# Design review: a minibinder against a PadR family transcriptional regulator

The target is a bacterial transcriptional regulator of the PadR family, and the binder is a 74-residue minibinder.

Target sequence: MKKEPAGKADVLQGTLILLVLRTLNALGPLHGYGIARRIEQISEELLQLNQGTLYPALLRMEQEGWIASEWGASEKNRKAKFYSITASGRRQLARETEDWRRMASTIDRFLGAIPDNLAKDVS

Starting binder sequence: SDELFDNLARAYKAYLRNQEALDIMLEQLEREIREAKEAGDEDLAEERTYDFNVLAGFIEMMGEIKKAREAAAQ

Predicted structure:
Amino acid sequence: MKKEPAGKADVLQGTLILLVLRTLNALGPLHGYGIARRIEQISEELLQLNQGTLYPALLRMEQEGWIASEWGASEKNRKAKFYSITASGRRQLARETEDWRRMASTIDRFLGAIPDNLAKDVS
Amino acid sequence: SDELFDNLARAYKAYLRNQEALDIMLEQLEREIREAKEAGDEDLAEERTYDFNVLAGFIEMMGEIKKAREAAAQ
């Protein structure tokens, strides 16, 4: 019984890609720790990103050409790899943003169908 | 914009409040997909399949965030 179309396996990675591209598009070049810290701050610490989660995504995004890197000096004058969004990355950002908007609209529809009192009584 | 991050935080809070109801909605969507296919209504089946994939992906993503937050609290 083949009931599940492809696509759901990438939702989690697509969200991380979106957050990274959005951050670099808004703030310009950042090193990996700067990217993670900004995402954590903006999300009110909802997301806690470490190098084991973030760097594989950065590697893939660089391989896809969505971001580029170069060595520079961090705030503490230490050598760090800085990432910046490319033109291809801005096109990908637009696609990921549209996908997110559609998902959010769908989820809002489902959550709006559960009245607070009924959800508490049922669940 | 900042709207993306605000929406994510709101979604996580809604997920925490509604976990069982969301699972029930997934089961209902599976049933509706099956019924639509049996009725030959491919447009409805596709629409409900999209909804199912979105909801399932949302639940999976929120669950991974929850696991990560629980591990960080150790």

Every contact and every ranking below comes from a structure prediction model's view of the interface; none of it was measured in a laboratory.

## Round 1: S1→E, L4→D, R17→L

This round changed three binder residues together. S1, in the loop before helix 1, only grazed the target's R22. L4, near the start of helix 1, sat against the target's L18, L19 and W100. R17, further along that helix, had no steady partner.

The triple mutant scored far below the starting design, which stayed the working design. The model no longer settled on a placement for the binder, so there are no new contacts to read. A likely contributor is L4→D, which puts a negative charge where a greasy side chain had met two leucines and a tryptophan. The other two mutations were never separated from it.

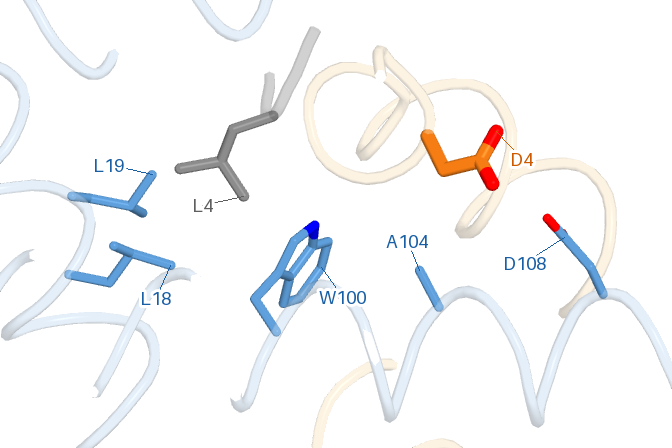
L4→D laid onto the earlier design's pose, with the old side chain gray, the new one orange and the target's L18, L19, W100, A104 and D108 blue. Each close-up shows one of several predicted models, with close polar atoms joined by dashes; the text follows the consensus of the predictions, so the two can differ.

## Round 2: D51→E

D51 sits near the start of helix 2. It formed a salt bridge with the target's R109 and also rested on F110. The mutation to glutamate keeps the negative charge and lengthens the side chain by one carbon.

The variant scored about level with the working design, which was kept unchanged. E51 held both the salt bridge to R109 and the contact with F110. Elsewhere, the binder's F5 reached the target's I39 and N53 reached G7. With the charge preserved, a near-tie is probably what one should expect.

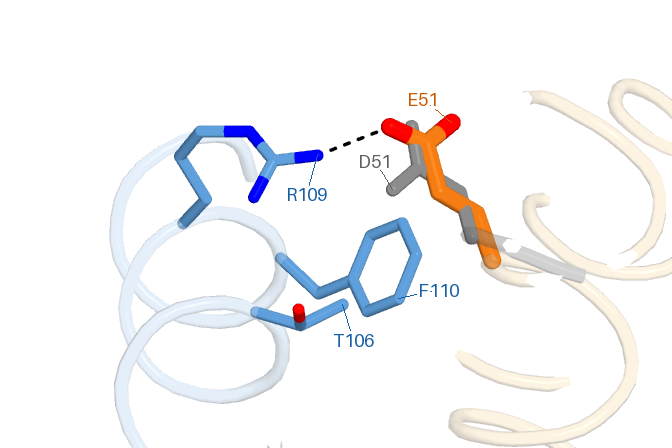
D51→E beside the target's T106, R109 and F110.

## Round 3: Y12→E, F58→H, R69→K

Y12, in helix 1, lay against the target's L46. F58, in the middle of helix 2, covered I107. R69, near the end of helix 2, used its side chain to hydrogen-bond the backbone of the target's E45 while also touching L46.

Together the three mutations scored far below the working design, and none was carried forward. Once more the model found no placement it trusted. Two of the changes swap an aromatic side chain on a greasy target residue for something more polar, which probably hurt, but the round cannot say which of the three mattered most.

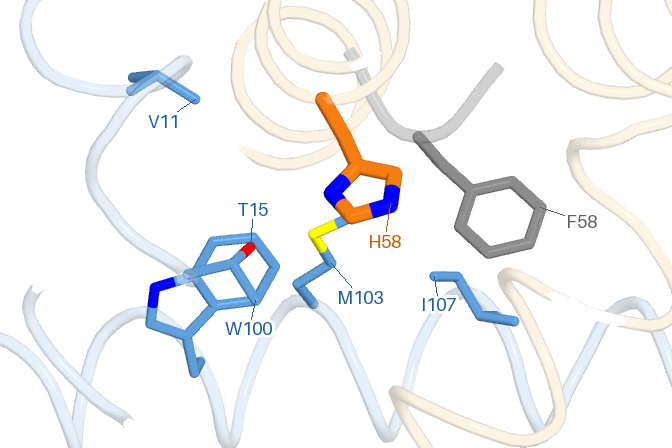
F58→H with the target's V11, T15, W100, M103 and I107.

## Round 4: V54→E

V54 lies on the face of helix 2 that meets the target, where it packed against M103, T106 and I107. This mutation replaced a small greasy residue with a longer, charged one.

The variant scored above the working design and took its place, so E54 was carried forward. The contacts do not explain the gain. E54 kept only T106, and the whole binder shifted. The binder's F5 gained I39 and N7 gained L118, but A14 lost L111, L55 lost F110 and M61 lost L12. E3 also ended up near the target's D121, a pairing of like charges.

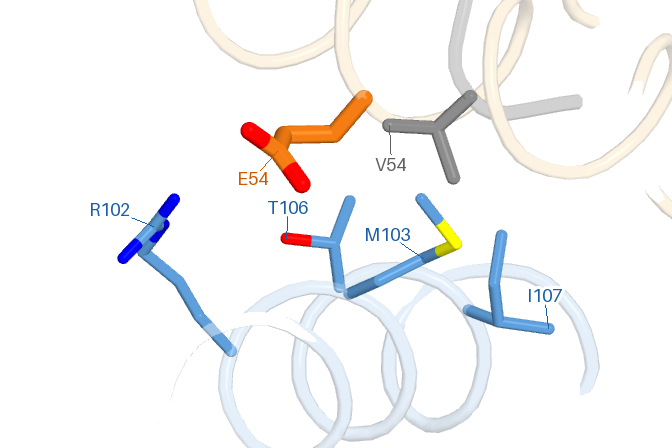
V54→E near the target's R102, M103, T106 and I107.

## Round 5: D51→T, M61→I, M62→L

All three positions are in helix 2. D51 held its salt bridge with the target's R109 and its contact with F110. M61 touched W100 and M103 in the shifted pose, and its neighbor M62 also leaned on W100.

The combination scored far below the working design, which remained as it was, with no trustworthy placement for the binder. Threonine carries no charge, so the salt bridge to R109 could not survive D51→T, and that is a plausible part of the loss. The two methionine changes swapped one greasy residue for another, and their share is unknown.

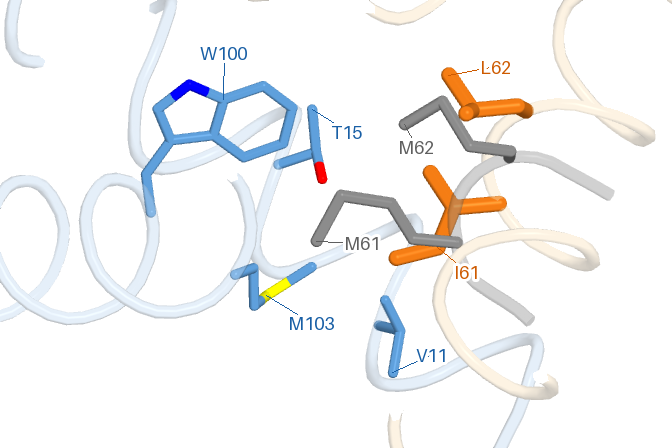
M61→I and M62→L alongside the target's V11, T15, W100 and M103.

## Round 6: L4→I

Here L4 changed alone. In the working design it packed against the target's L18, R22 and W100. Isoleucine has the same size and greasiness, with its branch placed differently.

The score was about level, and L4 stayed in the working design. I4 touched the same three residues. The pose moved a little around it: the binder's E3 left D121 for a salt bridge with R101, N7 exchanged L118 for W100, A14 regained L111, and L8 lost L19. The matching greasy contacts likely account for the tie.

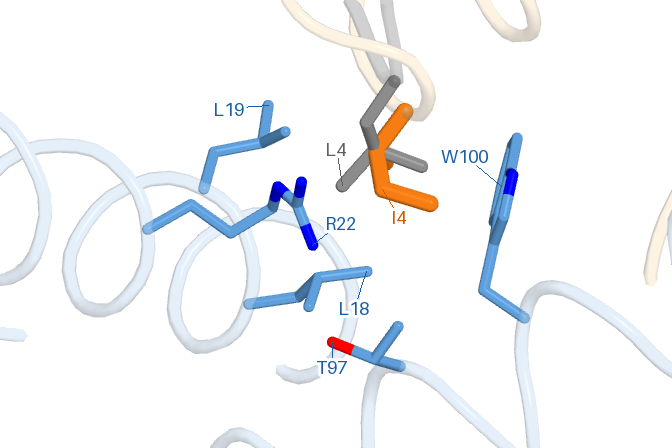
L4→I against the target's L18, L19, R22, T97 and W100.

## Round 7: E3→Q, R10→L, M62→E

E3, at the start of helix 1, sat close to the target's D121, with like charges facing each other. R10, one helix turn or so later, made only a faint contact with D116. M62, in helix 2, rested on W100.

This set scored far below the working design, and nothing from it was kept. Neutralizing E3 removed an apparent repulsion, yet the model lost its confident placement of the binder. M62→E may have contributed by setting a charge where a greasy side chain had met a tryptophan, though the three effects cannot be told apart.

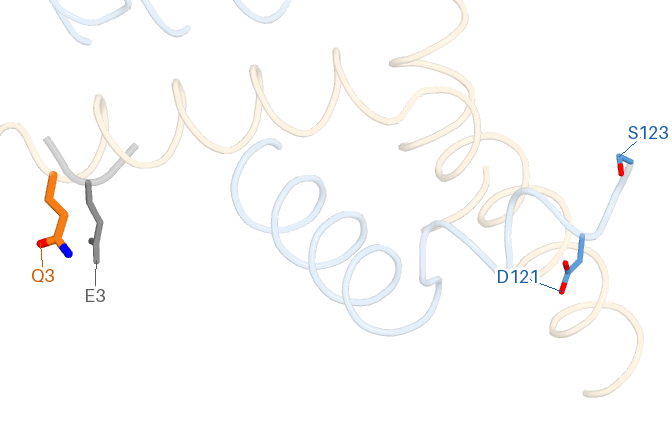
E3→Q with the target's D121 and S123.

## Round 8: A11→K

A11 is in helix 1 and made a small contact with the target's W100. Lysine adds a long side chain with a positive charge at its end.

The variant scored above the working design and replaced it, so K11 was carried forward. K11 still touched W100, added A104, and formed a salt bridge with the target's D108. That new pairing of opposite charges is the likely reason for the gain. The pose also shifted: the binder's A14 picked up L111, while N18 and A21 both reached I114. In exchange, N7 lost L118 and M25 lost L111.

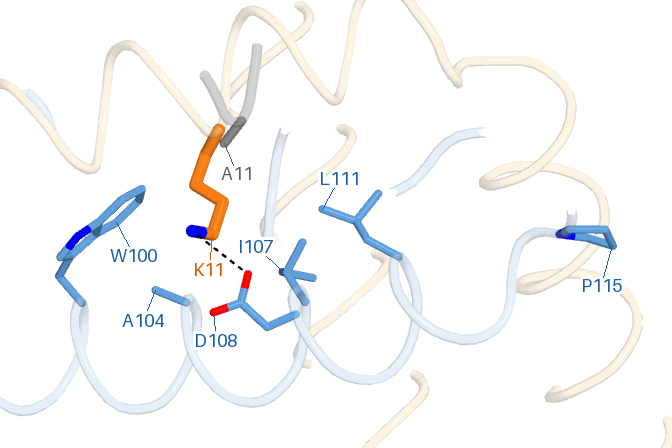
A11→K with the target's W100, A104, I107, D108, L111 and P115.

## Round 9: L4→M, L8→R, E54→F

L4 packed on the target's L18, R22 and W100. L8, one turn further along helix 1, covered L19 and W100. E54, in helix 2, touched T106.

The triple mutant scored far below the working design, which was retained, and the model could not place it with confidence. L8→R is a reasonable suspect, since it brings a positive charge to a spot that had been greasy on both sides. The phenylalanine at 54 and the methionine at 4 were not tested apart from it.

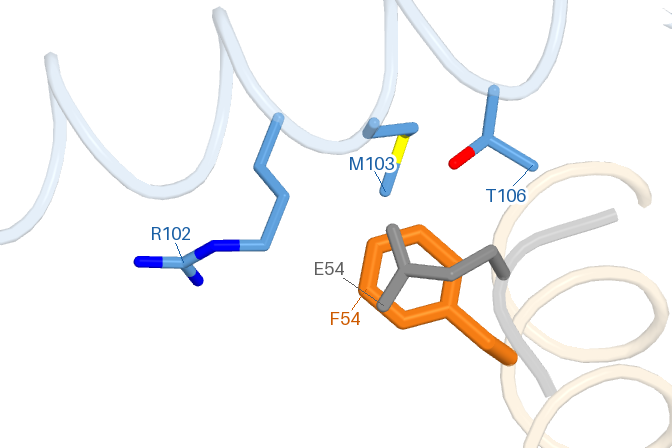
E54→F laid onto the earlier design's pose, with the target's R102, M103 and T106.

## Round 10: A21→F, I65→M, K66→L

A21, in the second half of helix 1, touched the target's I114. I65, late in helix 2, sat on L47. Its neighbor K66 had no steady partner.

The result fell far below the working design, and all three mutations were dropped. The contacts give little warning of this. F21 still met I114, M65 still met L47, and L66 still touched nothing. The losses were scattered: the binder's K11 let go of W100, N18 of L111 and M25 of A113. These changes seem too small to account for so large a drop.

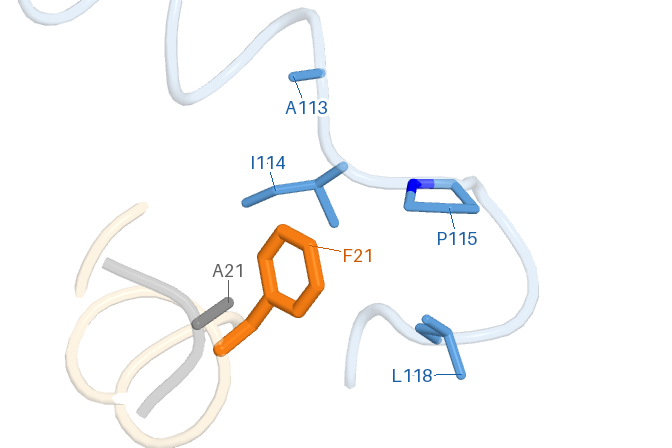
A21→F near the target's A113, I114, P115 and L118.

## Round 11: D23→A, E54→V, M61→L

D23, in helix 1, had no steady contact with the target. E54 touched T106. M61, in helix 2, packed on V11, W100 and M103.

Together these mutations scored above the working design, and all three were carried forward. V54 now packed on the target's V11, M103, T106 and I107, a wider greasy patch than E54 had covered. L61 moved to L12 and T15. The binder's E20 formed a salt bridge with K120, and Y50 hydrogen-bonded R102. The broader greasy contact probably helped, but the round does not isolate it, and glutamate at 54 had itself come with a gain in an earlier background.

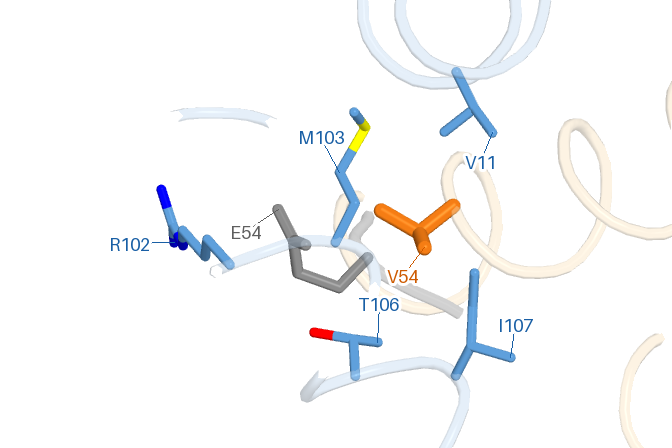
E54→V with the target's V11, R102, M103, T106 and I107.

## Round 12: R17→E

R17, in helix 1, had by now gained a role near the target's C-terminal end. Its backbone hydrogen-bonded the backbone of K120, and its side chain packed on K120 and V122.

Changed alone to glutamate, it scored below the working design, so R17 stayed. E17 only grazed K120 and no longer reached V122. Opposite charges might have been expected to attract here, but no salt bridge appeared. The shorter side chain probably gave up more packing than its charge returned. The binder's L22 also lost I114, and Y50 lost its hydrogen bond to R102.

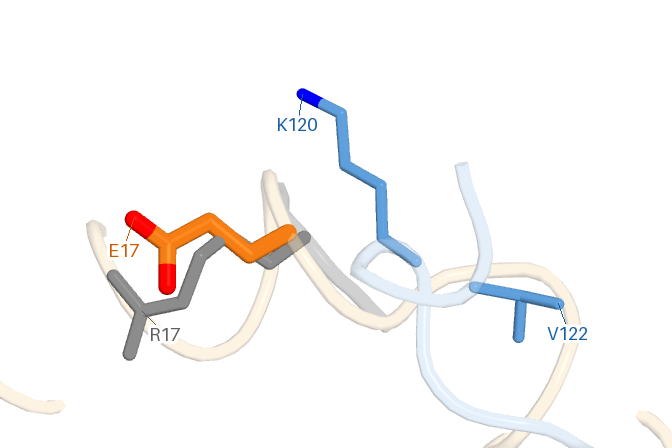
R17→E beside the target's K120 and V122.

## Round 13: A21→Q, A45→V, N53→E

A21 touched the target's I114. A45, early in helix 2, had no steady partner. N53, further along the same helix, rested on G7.

The score came out about level, and the working design was left unchanged. Q21 kept I114 and added L118, V45 still touched nothing, and E53 stayed on G7. With so little altered at the interface, a tie is unsurprising, although small opposing effects could be hidden within the group.

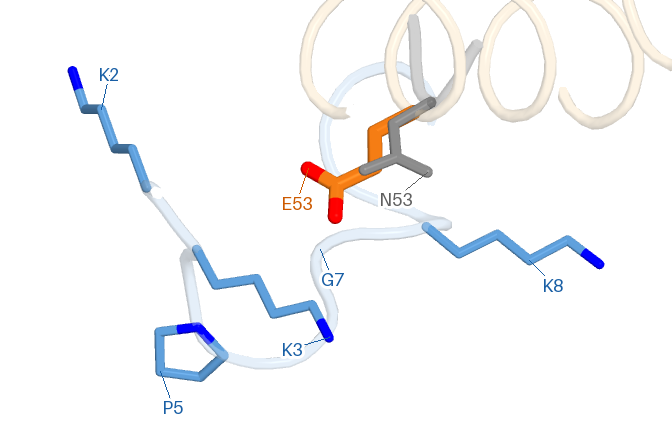
N53→E with the target's K2, K3, P5, G7 and K8.

## Round 14: F5→I, L8→Q, N53→Q

F5, in helix 1, filled a greasy area formed by the target's L19, I39 and I42. L8 packed on T15, L19, L47 and W100. N53 touched G7.

This combination scored far below the working design, and none of it was kept. I5 held only I42. Q8 gave up all four of its former partners for L46, and Q53 barely met A6. The pose shifted, and the binder's L61 and I65 lost T15 and L47. Losing an aromatic ring at 5 and greasiness at 8 likely both cost something, but their shares are unresolved.

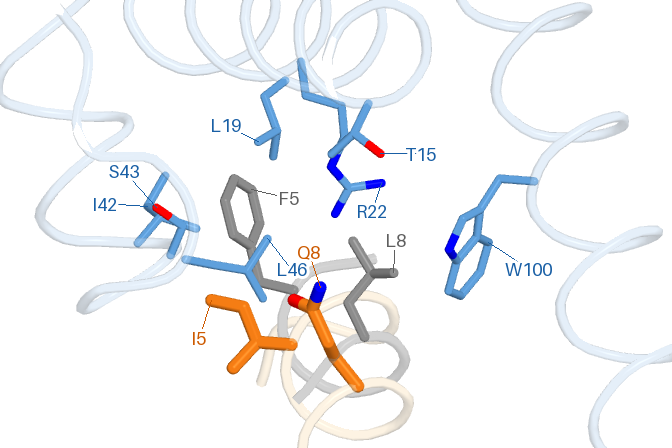
F5→I and L8→Q with the target's T15, L19, R22, I42, S43, L46 and W100.

## Round 15: L4→I, L8→Y, I65→F

L4 packed on the target's L18, L19, R22 and W100. L8 covered T15, L19, L47 and W100. I65, in helix 2, sat on L47.

The triple mutant scored above the working design and replaced it, carrying all three mutations forward. Y8 kept every contact L8 had made and added a hydrogen bond to T15. F65 kept L47 and reached L49. I4 held L18, R22 and W100 but lost L19. Larger aromatic side chains that also bring a polar group at 8 probably helped, though the gain belongs to the set. Two hydrogen bonds disappeared, from Y50 to R102 and from R69 to the backbone of L46.

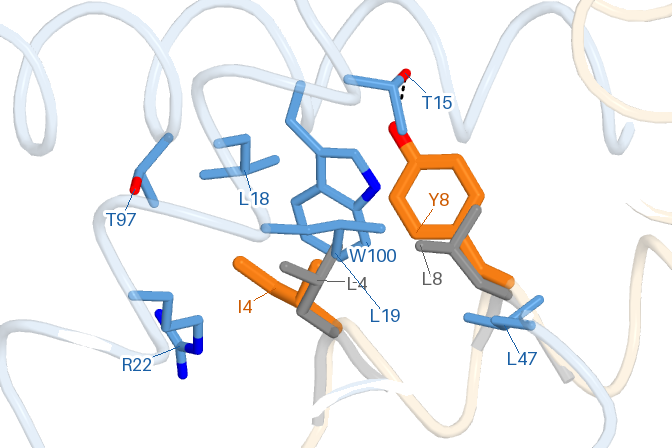
L8→Y and L4→I with the target's T15, L18, L19, R22, L47, T97 and W100.

## Round 16: Y8→L, Y12→E, D51→Q

Y8 hydrogen-bonded the target's T15 and packed on T15, L19, L47 and W100. Y12 lay on L46. D51 held its salt bridge with R109 and its contact with F110.

The variant scored below the working design, which stayed in place. L8 kept the greasy contacts without the hydrogen bond, E12 only brushed L46 and L47, and Q51 kept F110 without the salt bridge. The binder's R69 also lost E45 and L46, and E20 lost K120. Glutamine has no charge to offer R109, so that loss likely mattered, alongside the others.

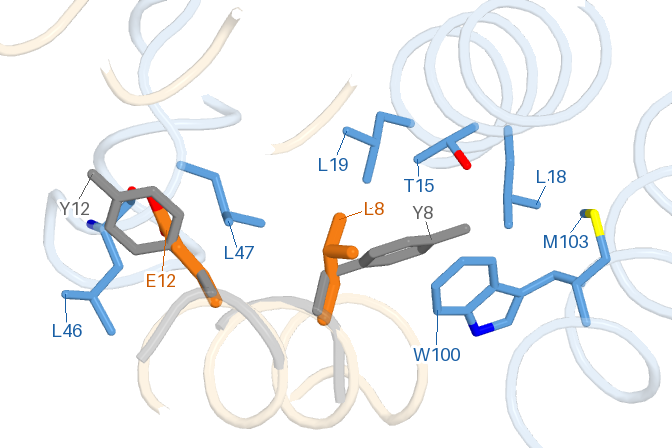
Y8→L and Y12→E near the target's T15, L18, L19, L46, L47, W100 and M103.

## Round 17: E3→D

E3, at the start of helix 1, made only a faint contact with the target's W100. Aspartate keeps the charge on a side chain one carbon shorter.

The variant scored below the working design, and E3 was kept. D3 lightly met R22, while the neighboring D2 lost both its packing and its salt bridge with that same arginine. Y8 also let go of L19. The lost salt bridge is the likeliest cost, which would make this an indirect effect of the mutation.

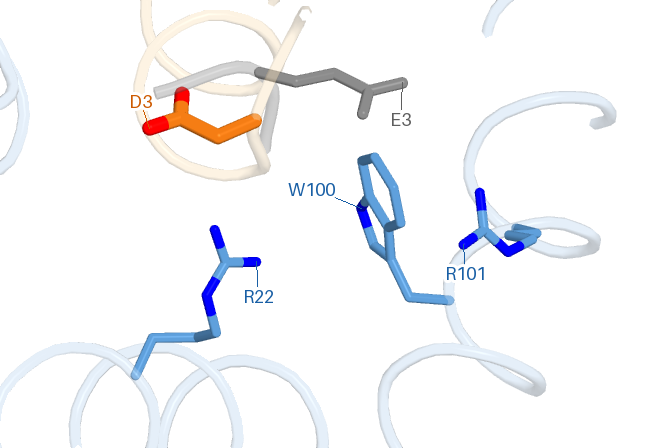
E3→D with the target's R22, W100 and R101.

## The final design

The best design overall is the one that emerged from round 15. It differs from the start by L4→I, L8→Y, A11→K, D23→A, M61→L and I65→F, with valine back at 54. It scored far above the starting design, and its predicted interface is confident.

Final binder sequence: SDEIFDNYARKYKAYLRNQEALAIMLEQLEREIREAKEAGDEDLAEERTYDFNVLAGFIELMGEFKKAREAAAQ

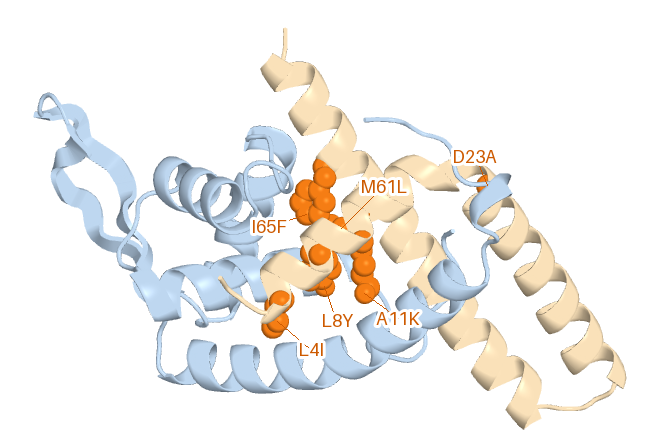
The whole final complex, with the target pale blue, the binder pale orange and the side chains that differ from the start shown as orange spheres.

## What this target wants from a binder

The predictions favor a greasy first half of helix 1. Position 4 suits leucine or isoleucine, which tied when swapped alone, against the target's L18, R22 and W100. Position 5 appears to want phenylalanine over L19, I39 and I42. Position 8 wants a side chain that can cover T15, L19, L47 and W100. Tyrosine does this and adds a hydrogen bond, while arginine and glutamine there appeared only in sets that fell far behind. Y12 is best left on L46, since both sets with glutamate there lost ground.

Charge pays where it meets a partner. The clearest case is K11 facing the target's D108, a gain seen from a single mutation. An acid at 51 should be kept for R109: aspartate and glutamate tied, while threonine and glutamine came only in losing sets. R17 is favored over glutamate beside K120 and V122, and E3 over aspartate, perhaps because it leaves D2 free to pair with R22.

Helix 2 supplies the other greasy surface. F58 covers I107, L61 meets L12 and T15, and F65 reaches L47 and L49, although the changes at 61 and 65 were only tested in company. Position 54 remains open: valine makes the wider contact, yet glutamate also scored well in an earlier background. At 21, alanine is a safe choice and glutamine looks tolerable, while phenylalanine came with a large, unexplained drop.

Above all, the predictions advise against putting charged or strongly polar side chains against the leucines and tryptophan beneath helix 1, and against giving up the acid that faces R109.